Nanobody variants against a ribonuclease P protein

The target is the protein component of ribonuclease P from Rhodocyclales, part of the enzyme that trims precursor tRNAs.

Target sequence: MSRVHQAEQAAVVSYAYPRTYRLCKTDDYSSVFAFRKAIRGRYFMLHYRPNGGSSARFGAVIAKRLAKRAVQRNLLKRLGRETFRLRRDDLPGCDLILRLNASVKGASKAQLREDIVTLLQRLPR

Starting nanobody: QLQLVESGGGLVQAGGSMRLSCAASRNIDDYYVGWHRQAPGKQRELVAKIFYDFIEYADSVKGRFTISRDNTKNTVYLQMNSLKVEDTAVYYCAAVPLFSLREYWGQGTQVTVSS

Predicted structure:
Amino acid sequence: MSRVHQAEQAAVVSYAYPRTYRLCKTDDYSSVFAFRKAIRGRYFMLHYRPNGGSSARFGAVIAKRLAKRAVQRNLLKRLGRETFRLRRDDLPGCDLILRLNASVKGASKAQLREDIVTLLQRLPR
Amino acid sequence: QLQLVESGGGLVQAGGSMRLSCAASRNIDDYYVGWHRQAPGKQRELVAKIFYDFIEYADSVKGRFTISRDNTKNTVYLQMNSLKVEDTAVYYCAAVPLFSLREYWGQGTQVTVSS
């Protein structure tokens, strides 16, 4: 398979968000929050807990008081998942929760993505 | 301190409906909130819980009960439809903050389903 085909196949795989990389249950979320470790960004907080494995898992929560419409909350969650998915191989084995912590009024998609990227880069190794 | 006050309980005939309310003394958007019940001589069991956009139900109530919240009133509801005699219990509201093991409980409200 050519280098271009391998790169395209890797890019297609990197779009995937399979269940092995997703926090699915409320108990998974509560275990991360109870660990009480977080990194504060401009718009988001990144909560984390080492999971004993080699792979990171990701979830996002967006309070209705900060994003009233479900469409807006889903767009923010998707932005978090996309940013995580593209950087998954460079992350430590932690369970991660991205939580919106400030209004996003007036924020561009680029500003929000950069906040998430910075948070992921600040995870302890 | 967080205070939780349940209301809406009472007597209802089997097949009927009832809505329970849990009013919180402060904002609980970032709490795990659940309804539990305890029938006489039985252990307390989780009925439903809500956390952000996540909702979970006990198998025994799926399709009949609906948990919801009104963030403007700091209130969580339990809509109970197609009630059965075995749903008879004291229903408790509970809330747990994100970063704490502390559980806050209401005093409970009695639901009695008659045949």

The target's site combines aromatic Tyr29 and Phe33, polar Thr26, Asp27 and Ser30, a loop bearing Lys64 and Arg65, and strands bearing His47 and Arg99. Numbering runs sequentially along each chain, without an antibody scheme. All structures and binding outcomes here are computed, not measured. Each variant is built on and compared with the baseline, the best design so far.

The first variant is D30P/L98Y. The binder's Asp30, in CDR1, forms a salt bridge with target Arg65, and Leu98, in CDR3, rests against target Phe33 and Arg99. Predicted affinity is far lower. No reliable pose emerges; lost charge, a constrained backbone or added bulk could each be responsible.

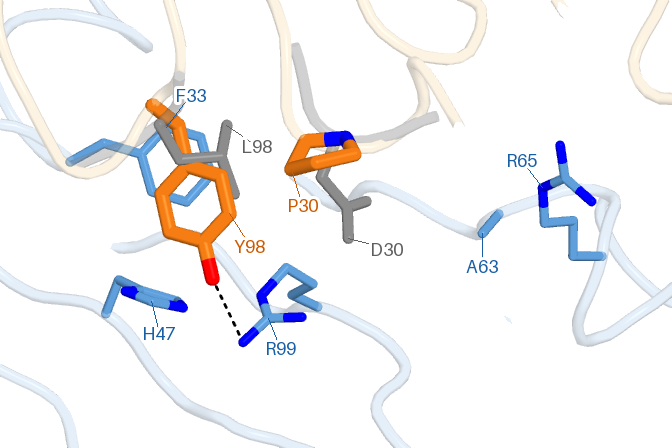
L98Y and D30P, with old side chains gray, new ones orange and target residues, including Phe33, Arg65 and Arg99, blue. Dashes in these pictures mark polar contacts in a single prediction; the discussion ignores those that don't recur across predictions.

K49Q/L98F changes the same leucine along with CDR2's Lys49, which hydrogen-bonds to target Thr26 and pairs with Asp27. The modelled interaction gets much weaker, and the pose is uncertain. Glutamine cannot form the salt bridge and a ring may crowd position 98, but the effects are inseparable.

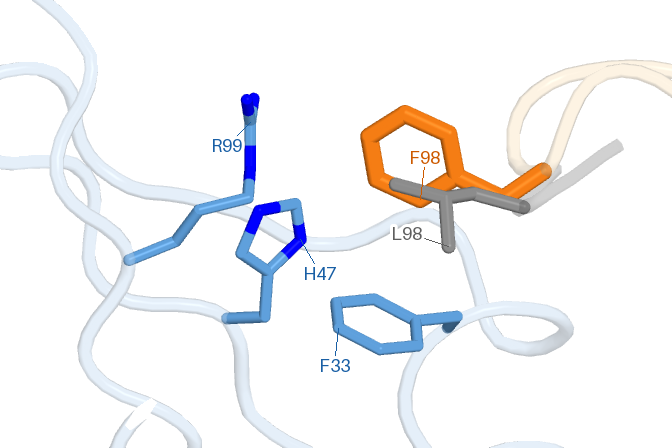
L98F beside target Phe33, His47 and Arg99.

D30W alone replaces the aspartate paired with target Arg65. It is expected to reduce affinity sharply. With no dependable structure, the inference is that a large neutral ring poorly replaces an acid beside this basic loop.

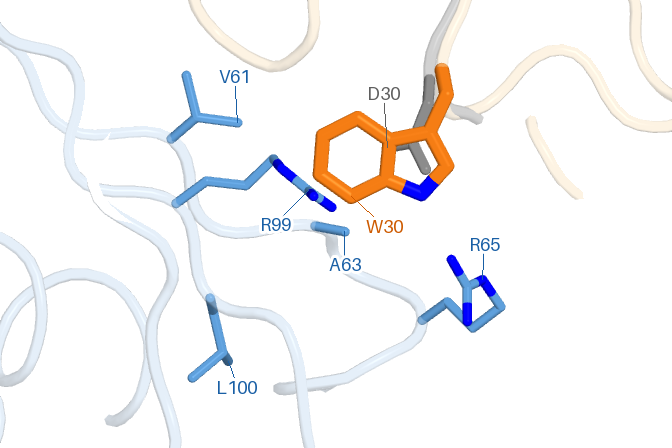
D30W near target Ala63, Arg65 and Arg99.

F54W alters a CDR2 ring that lies against target Thr26 and Tyr29. It is predicted to destabilize the complex severely. The binder cannot be placed confidently, perhaps because the indole needs more room than the site offers.

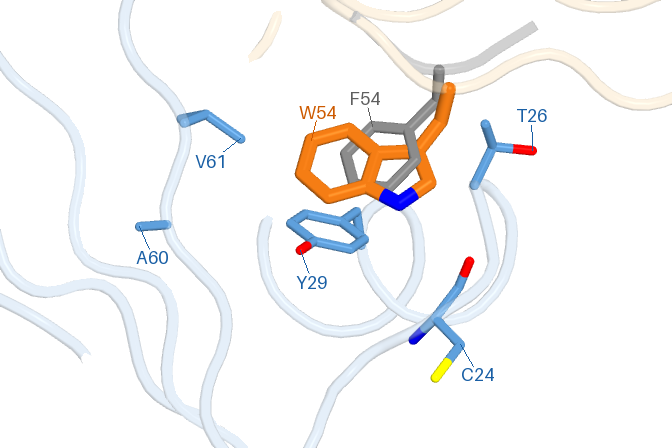
F54W near target Thr26, Tyr29 and Val61.

K49S/F99S replaces the lysine facing target Thr26 and Asp27 and the CDR3 phenylalanine touching target Phe33 and His47. Predicted affinity is much lower, with no trustworthy pose. Serine probably supplies neither the lysine's reach and charge nor the ring's nonpolar surface.

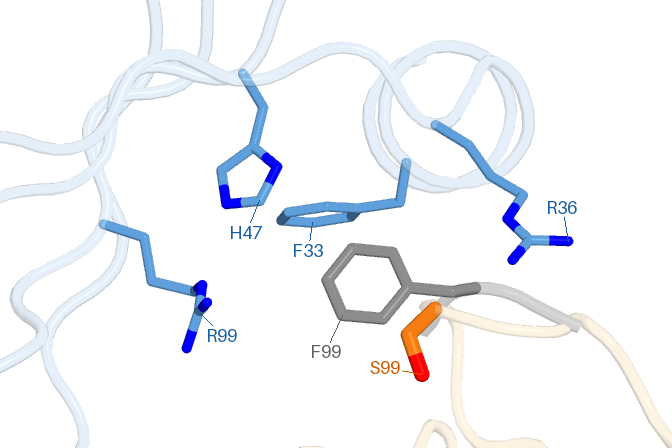
F99S, laid onto the baseline's pose, near target Phe33 and His47.

D30E/E56H lengthens the acid paired with target Arg65 and replaces CDR2's Glu56, which hydrogen-bonds to the backbone and side chain of target Thr26. Predicted affinity is about unchanged, and the baseline stays. Glu30 touches target Ala63 and bridges to both Arg65 and Arg99, while His56 finds no stable partner. The binder's Asp29 and Lys49 lose their salt bridges, so gains and losses may cancel.

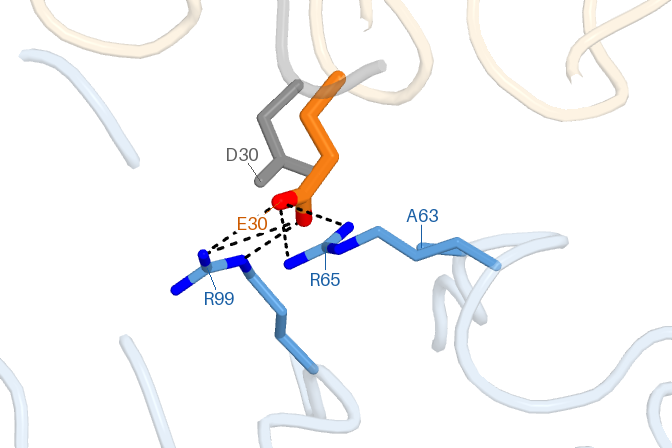
D30E beside target Ala63, Arg65 and Arg99.

Y32D changes a CDR1 tyrosine that leans on target Ser30 and hydrogen-bonds to its backbone. The modelled interaction gets far weaker. The geometry is unresolved, but a carboxylate here could be repelled by target Asp27 or be costly to bury.

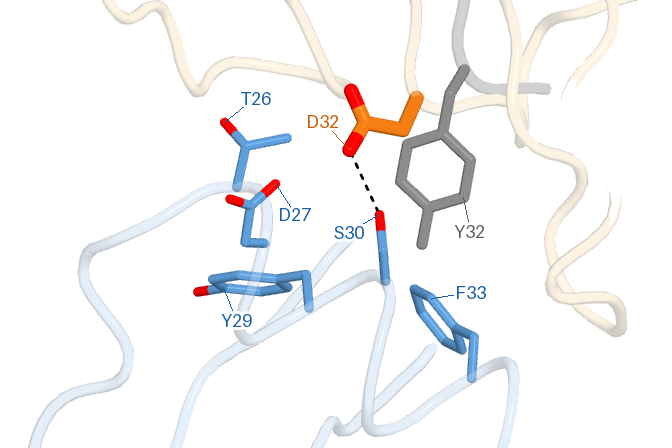
Y32D near target Asp27, Ser30 and Phe33.

In D29W/F54Y, the outgoing CDR1 aspartate pairs with target Arg65, and the phenylalanine contacts target Thr26 and Tyr29. Predicted affinity is lower. Trp29 lies against target Ala63 and Lys64, while Tyr54 hydrogen-bonds to target Tyr29 and the Ala60 backbone. These contacts may not repay the lost charge or the cost of stripping water from a hydroxyl.

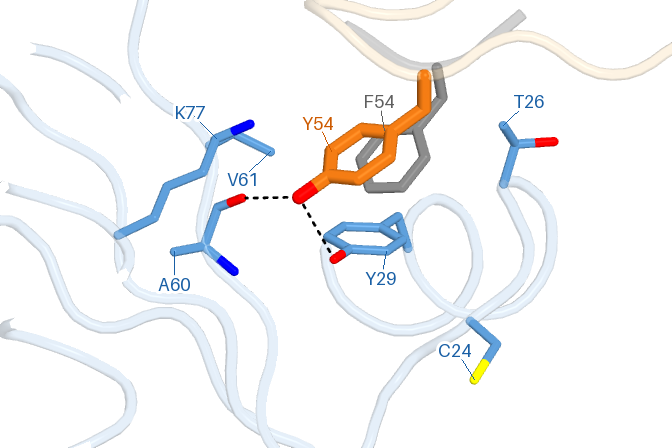
F54Y near target Thr26, Tyr29 and Ala60.

L98S shortens the side chain resting on target Phe33 and Arg99. This is expected to reduce affinity greatly. Although no firm pose results, the single mutation suggests that position 98 needs nonpolar bulk.

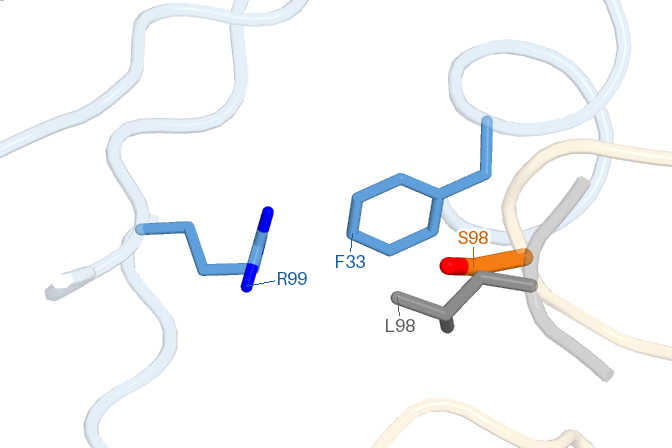
L98S beside target Phe33 and Arg99.

F99D puts an acid in place of the ring contacting target Phe33 and His47. The modelled interaction gets weaker, and placement is uncertain. Aspartate probably covers this aromatic surface poorly, despite the target's many positive charges.

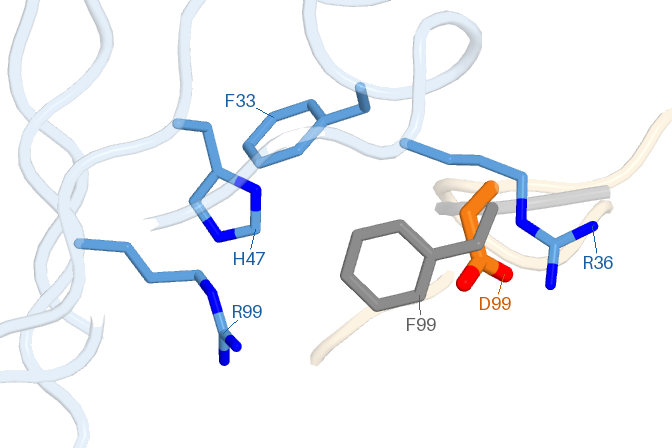
F99D near target Phe33, His47 and Arg99.

D30A/F99L changes that same ring together with the acid bridging to target Arg65. The pair is predicted to destabilize the complex strongly, leaving no reliable pose. Losing the acid could suffice, as D30W suggests, so leucine cannot be judged separately.

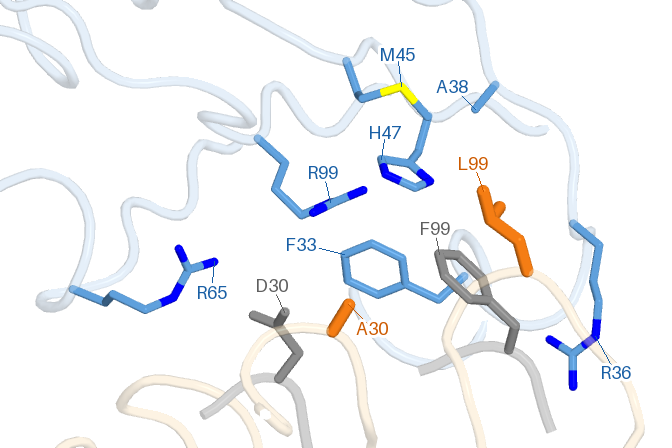
F99L and D30A near target Phe33, His47 and Arg65.

Y32F/F54I removes the hydroxyl from the tyrosine beside target Ser30 and replaces the ring on target Thr26 and Tyr29. Predicted affinity is far higher, and both mutations enter the baseline. Phe32 spreads across target Thr26, Tyr29, Ser30 and Phe33, while Ile54 fits against Lys25, Thr26 and Tyr29. A closer nonpolar fit along the helix is plausible, though neither mutation can be credited alone.

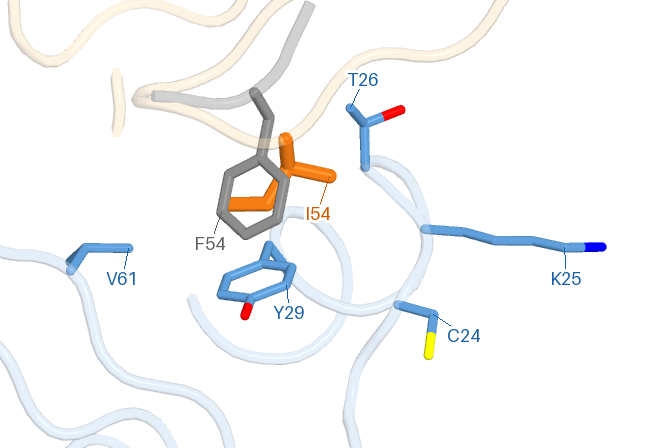
F54I beside target Lys25, Thr26 and Tyr29.

E56D shortens a glutamate that now touches target Lys25 and Thr26 and hydrogen-bonds to the Thr26 backbone. The modelled interaction gets stronger, so Asp56 is carried forward. It keeps those contacts and adds a hydrogen bond to the threonine's side chain. The shorter acid may sit more easily here, with less flexibility to lose.

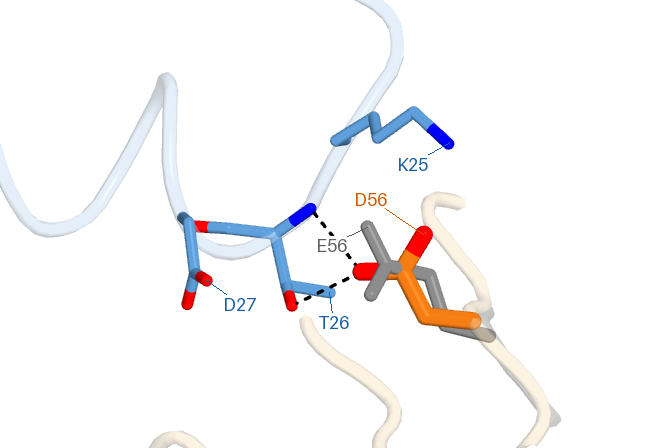
E56D beside target Lys25, Thr26 and Asp27.

I54D/D56N changes the isoleucine against target Lys25, Thr26 and Tyr29 and the aspartate bonded to target Thr26. Predicted affinity is much lower. No convincing pose is found; burying a charge at 54 is a plausible cause, and neutralizing 56 may contribute.

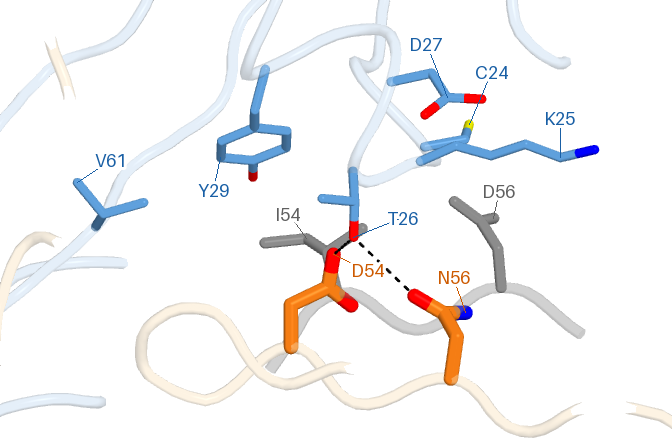
I54D and D56N near target Lys25, Thr26 and Tyr29.

Y52F/D56E alters CDR2's Tyr52, which lies along target Val61, Ile62 and Ala63, and lengthens the acid on target Thr26 again. The combination is expected to reduce affinity. Both new residues keep the same partners and hydrogen bonds, so contacts do not explain the result, though it agrees with the earlier preference for Asp56.

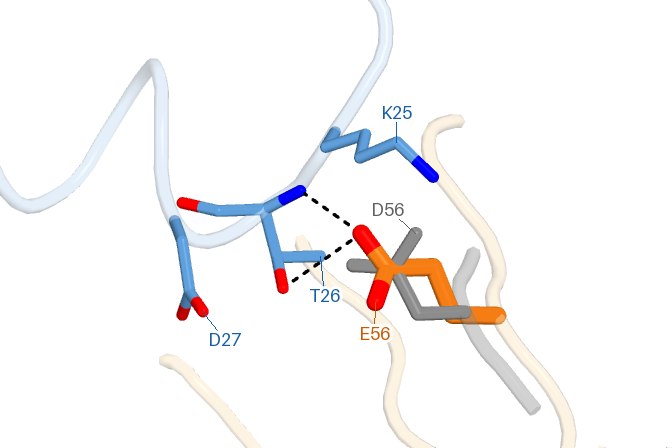
D56E beside target Lys25, Thr26 and Asp27.

F32T/F51V replaces Phe32, spread over the target helix from Thr26 to Phe33, and CDR2's Phe51, against target Tyr29 and Phe33. The modelled interaction gets weaker. Thr32 only grazes target Ser30, and Val51 contacts just Thr26, suggesting that the smaller pair leaves the target's rings poorly covered.

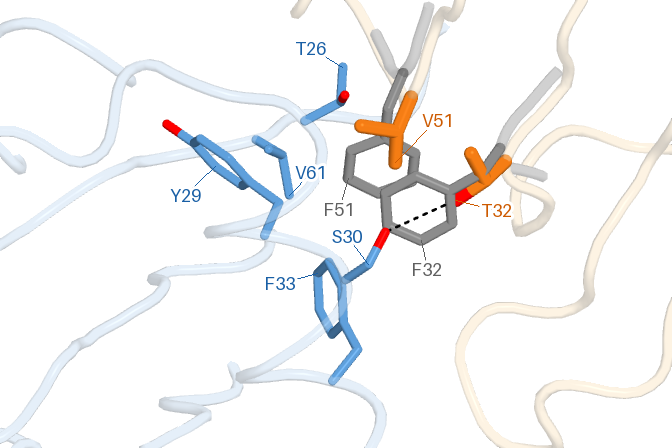
F51V and F32T near target Tyr29, Ser30 and Phe33.

F32N changes only the ring spanning target Thr26, Tyr29, Ser30 and Phe33. Predicted affinity stays about level, and the baseline keeps Phe32. Asn32 hydrogen-bonds to target Asp27, Ser30 and the Thr26 backbone, while the binder's Phe51 gains contact with Thr26 and Ser30. Polar bonds can apparently substitute for packing here: unlike aspartate, asparagine is neutral and can donate hydrogen bonds.

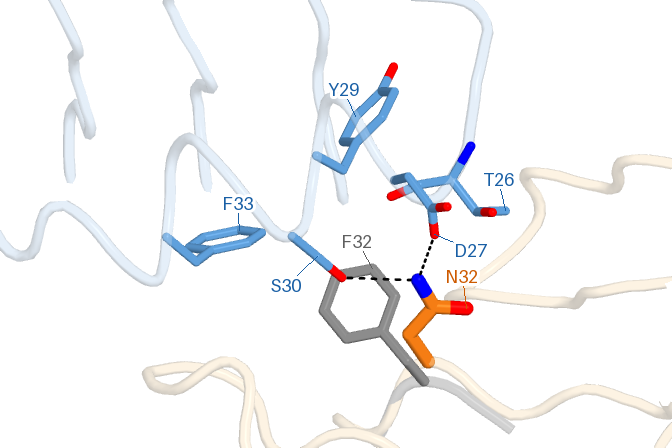
F32N beside target Thr26, Asp27 and Ser30.

F99Y adds a hydroxyl to the ring on target Phe33 and His47. The modelled interaction is essentially unchanged, and the mutation is not kept. Tyr99 retains target Phe33 but loses His47, suggesting that the ring's contact with Phe33 matters more.

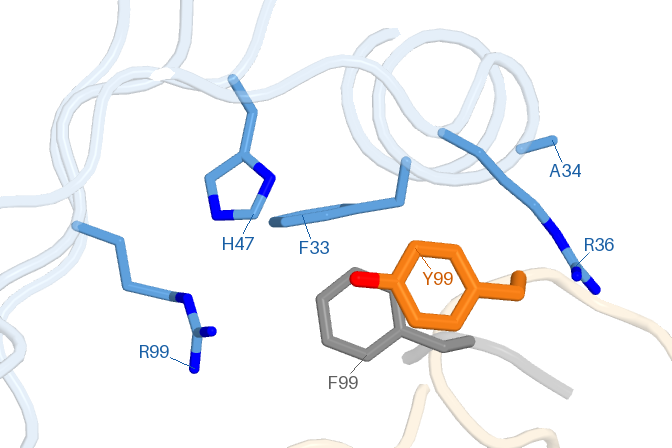
F99Y near target Phe33, His47 and Arg99.

D29E/L98M changes Asp29, which in this baseline only brushes target Lys64 and Arg65, and Leu98, against target Phe33 and Arg99. The pair is predicted to stabilize the complex and joins the baseline. Glu29 lies against target Ala63 and Lys64, hydrogen-bonds to the Lys64 backbone and forms a salt bridge with Arg65. Met98 keeps the leucine's partners. The acid's longer reach is a plausible explanation, but flexible methionine may also help.

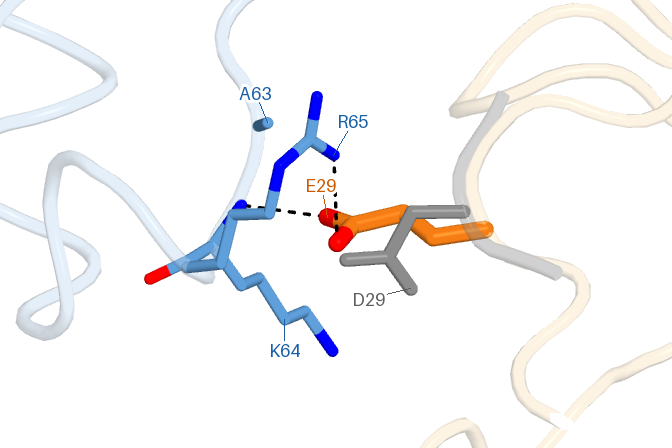
D29E beside target Ala63, Lys64 and Arg65.

The best design overall carries D29E/Y32F/F54I/E56D/L98M, with a confidently modelled interface and far higher predicted affinity than the start.

Final sequence: QLQLVESGGGLVQAGGSMRLSCAASRNIEDYFVGWHRQAPGKQRELVAKIFYDIIDYADSVKGRFTISRDNTKNTVYLQMNSLKVEDTAVYYCAAVPMFSLREYWGQGTQVTVSS

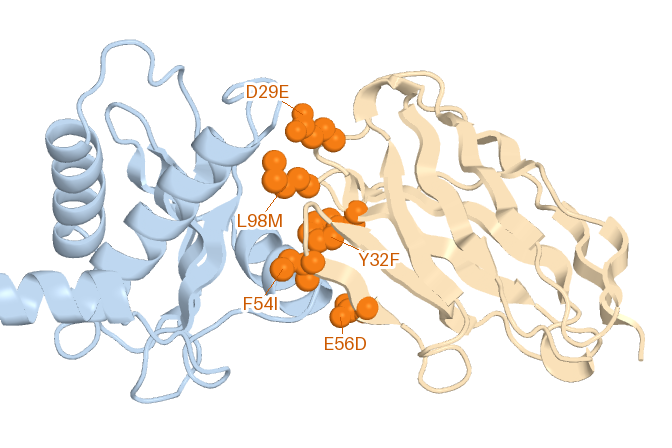
The final complex, with the target pale blue, the binder pale orange and side chains that differ from the start as orange spheres.

The predictions favor a binder that covers target Tyr29 and Phe33 with well-fitted nonpolar side chains: Phe51, isoleucine at 54, methionine or leucine at 98, and phenylalanine or tyrosine at 99. Position 32 accepts either phenylalanine for packing or asparagine for hydrogen bonding, while Tyr52 covers the target from Val61 to Ala63.

Around this core they favor acids at binder positions 29 and 30 facing target Arg65, the short Asp56 on target Thr26, and Lys49 opposite target Asp27. The binder's Asp53 pairs with target Lys77 but is never varied, and several other preferences rest on paired mutations. The clearest choices to avoid, each lowering predicted affinity by itself, are aspartate at 32 or 99, tryptophan at 30 or 54, and serine at 98.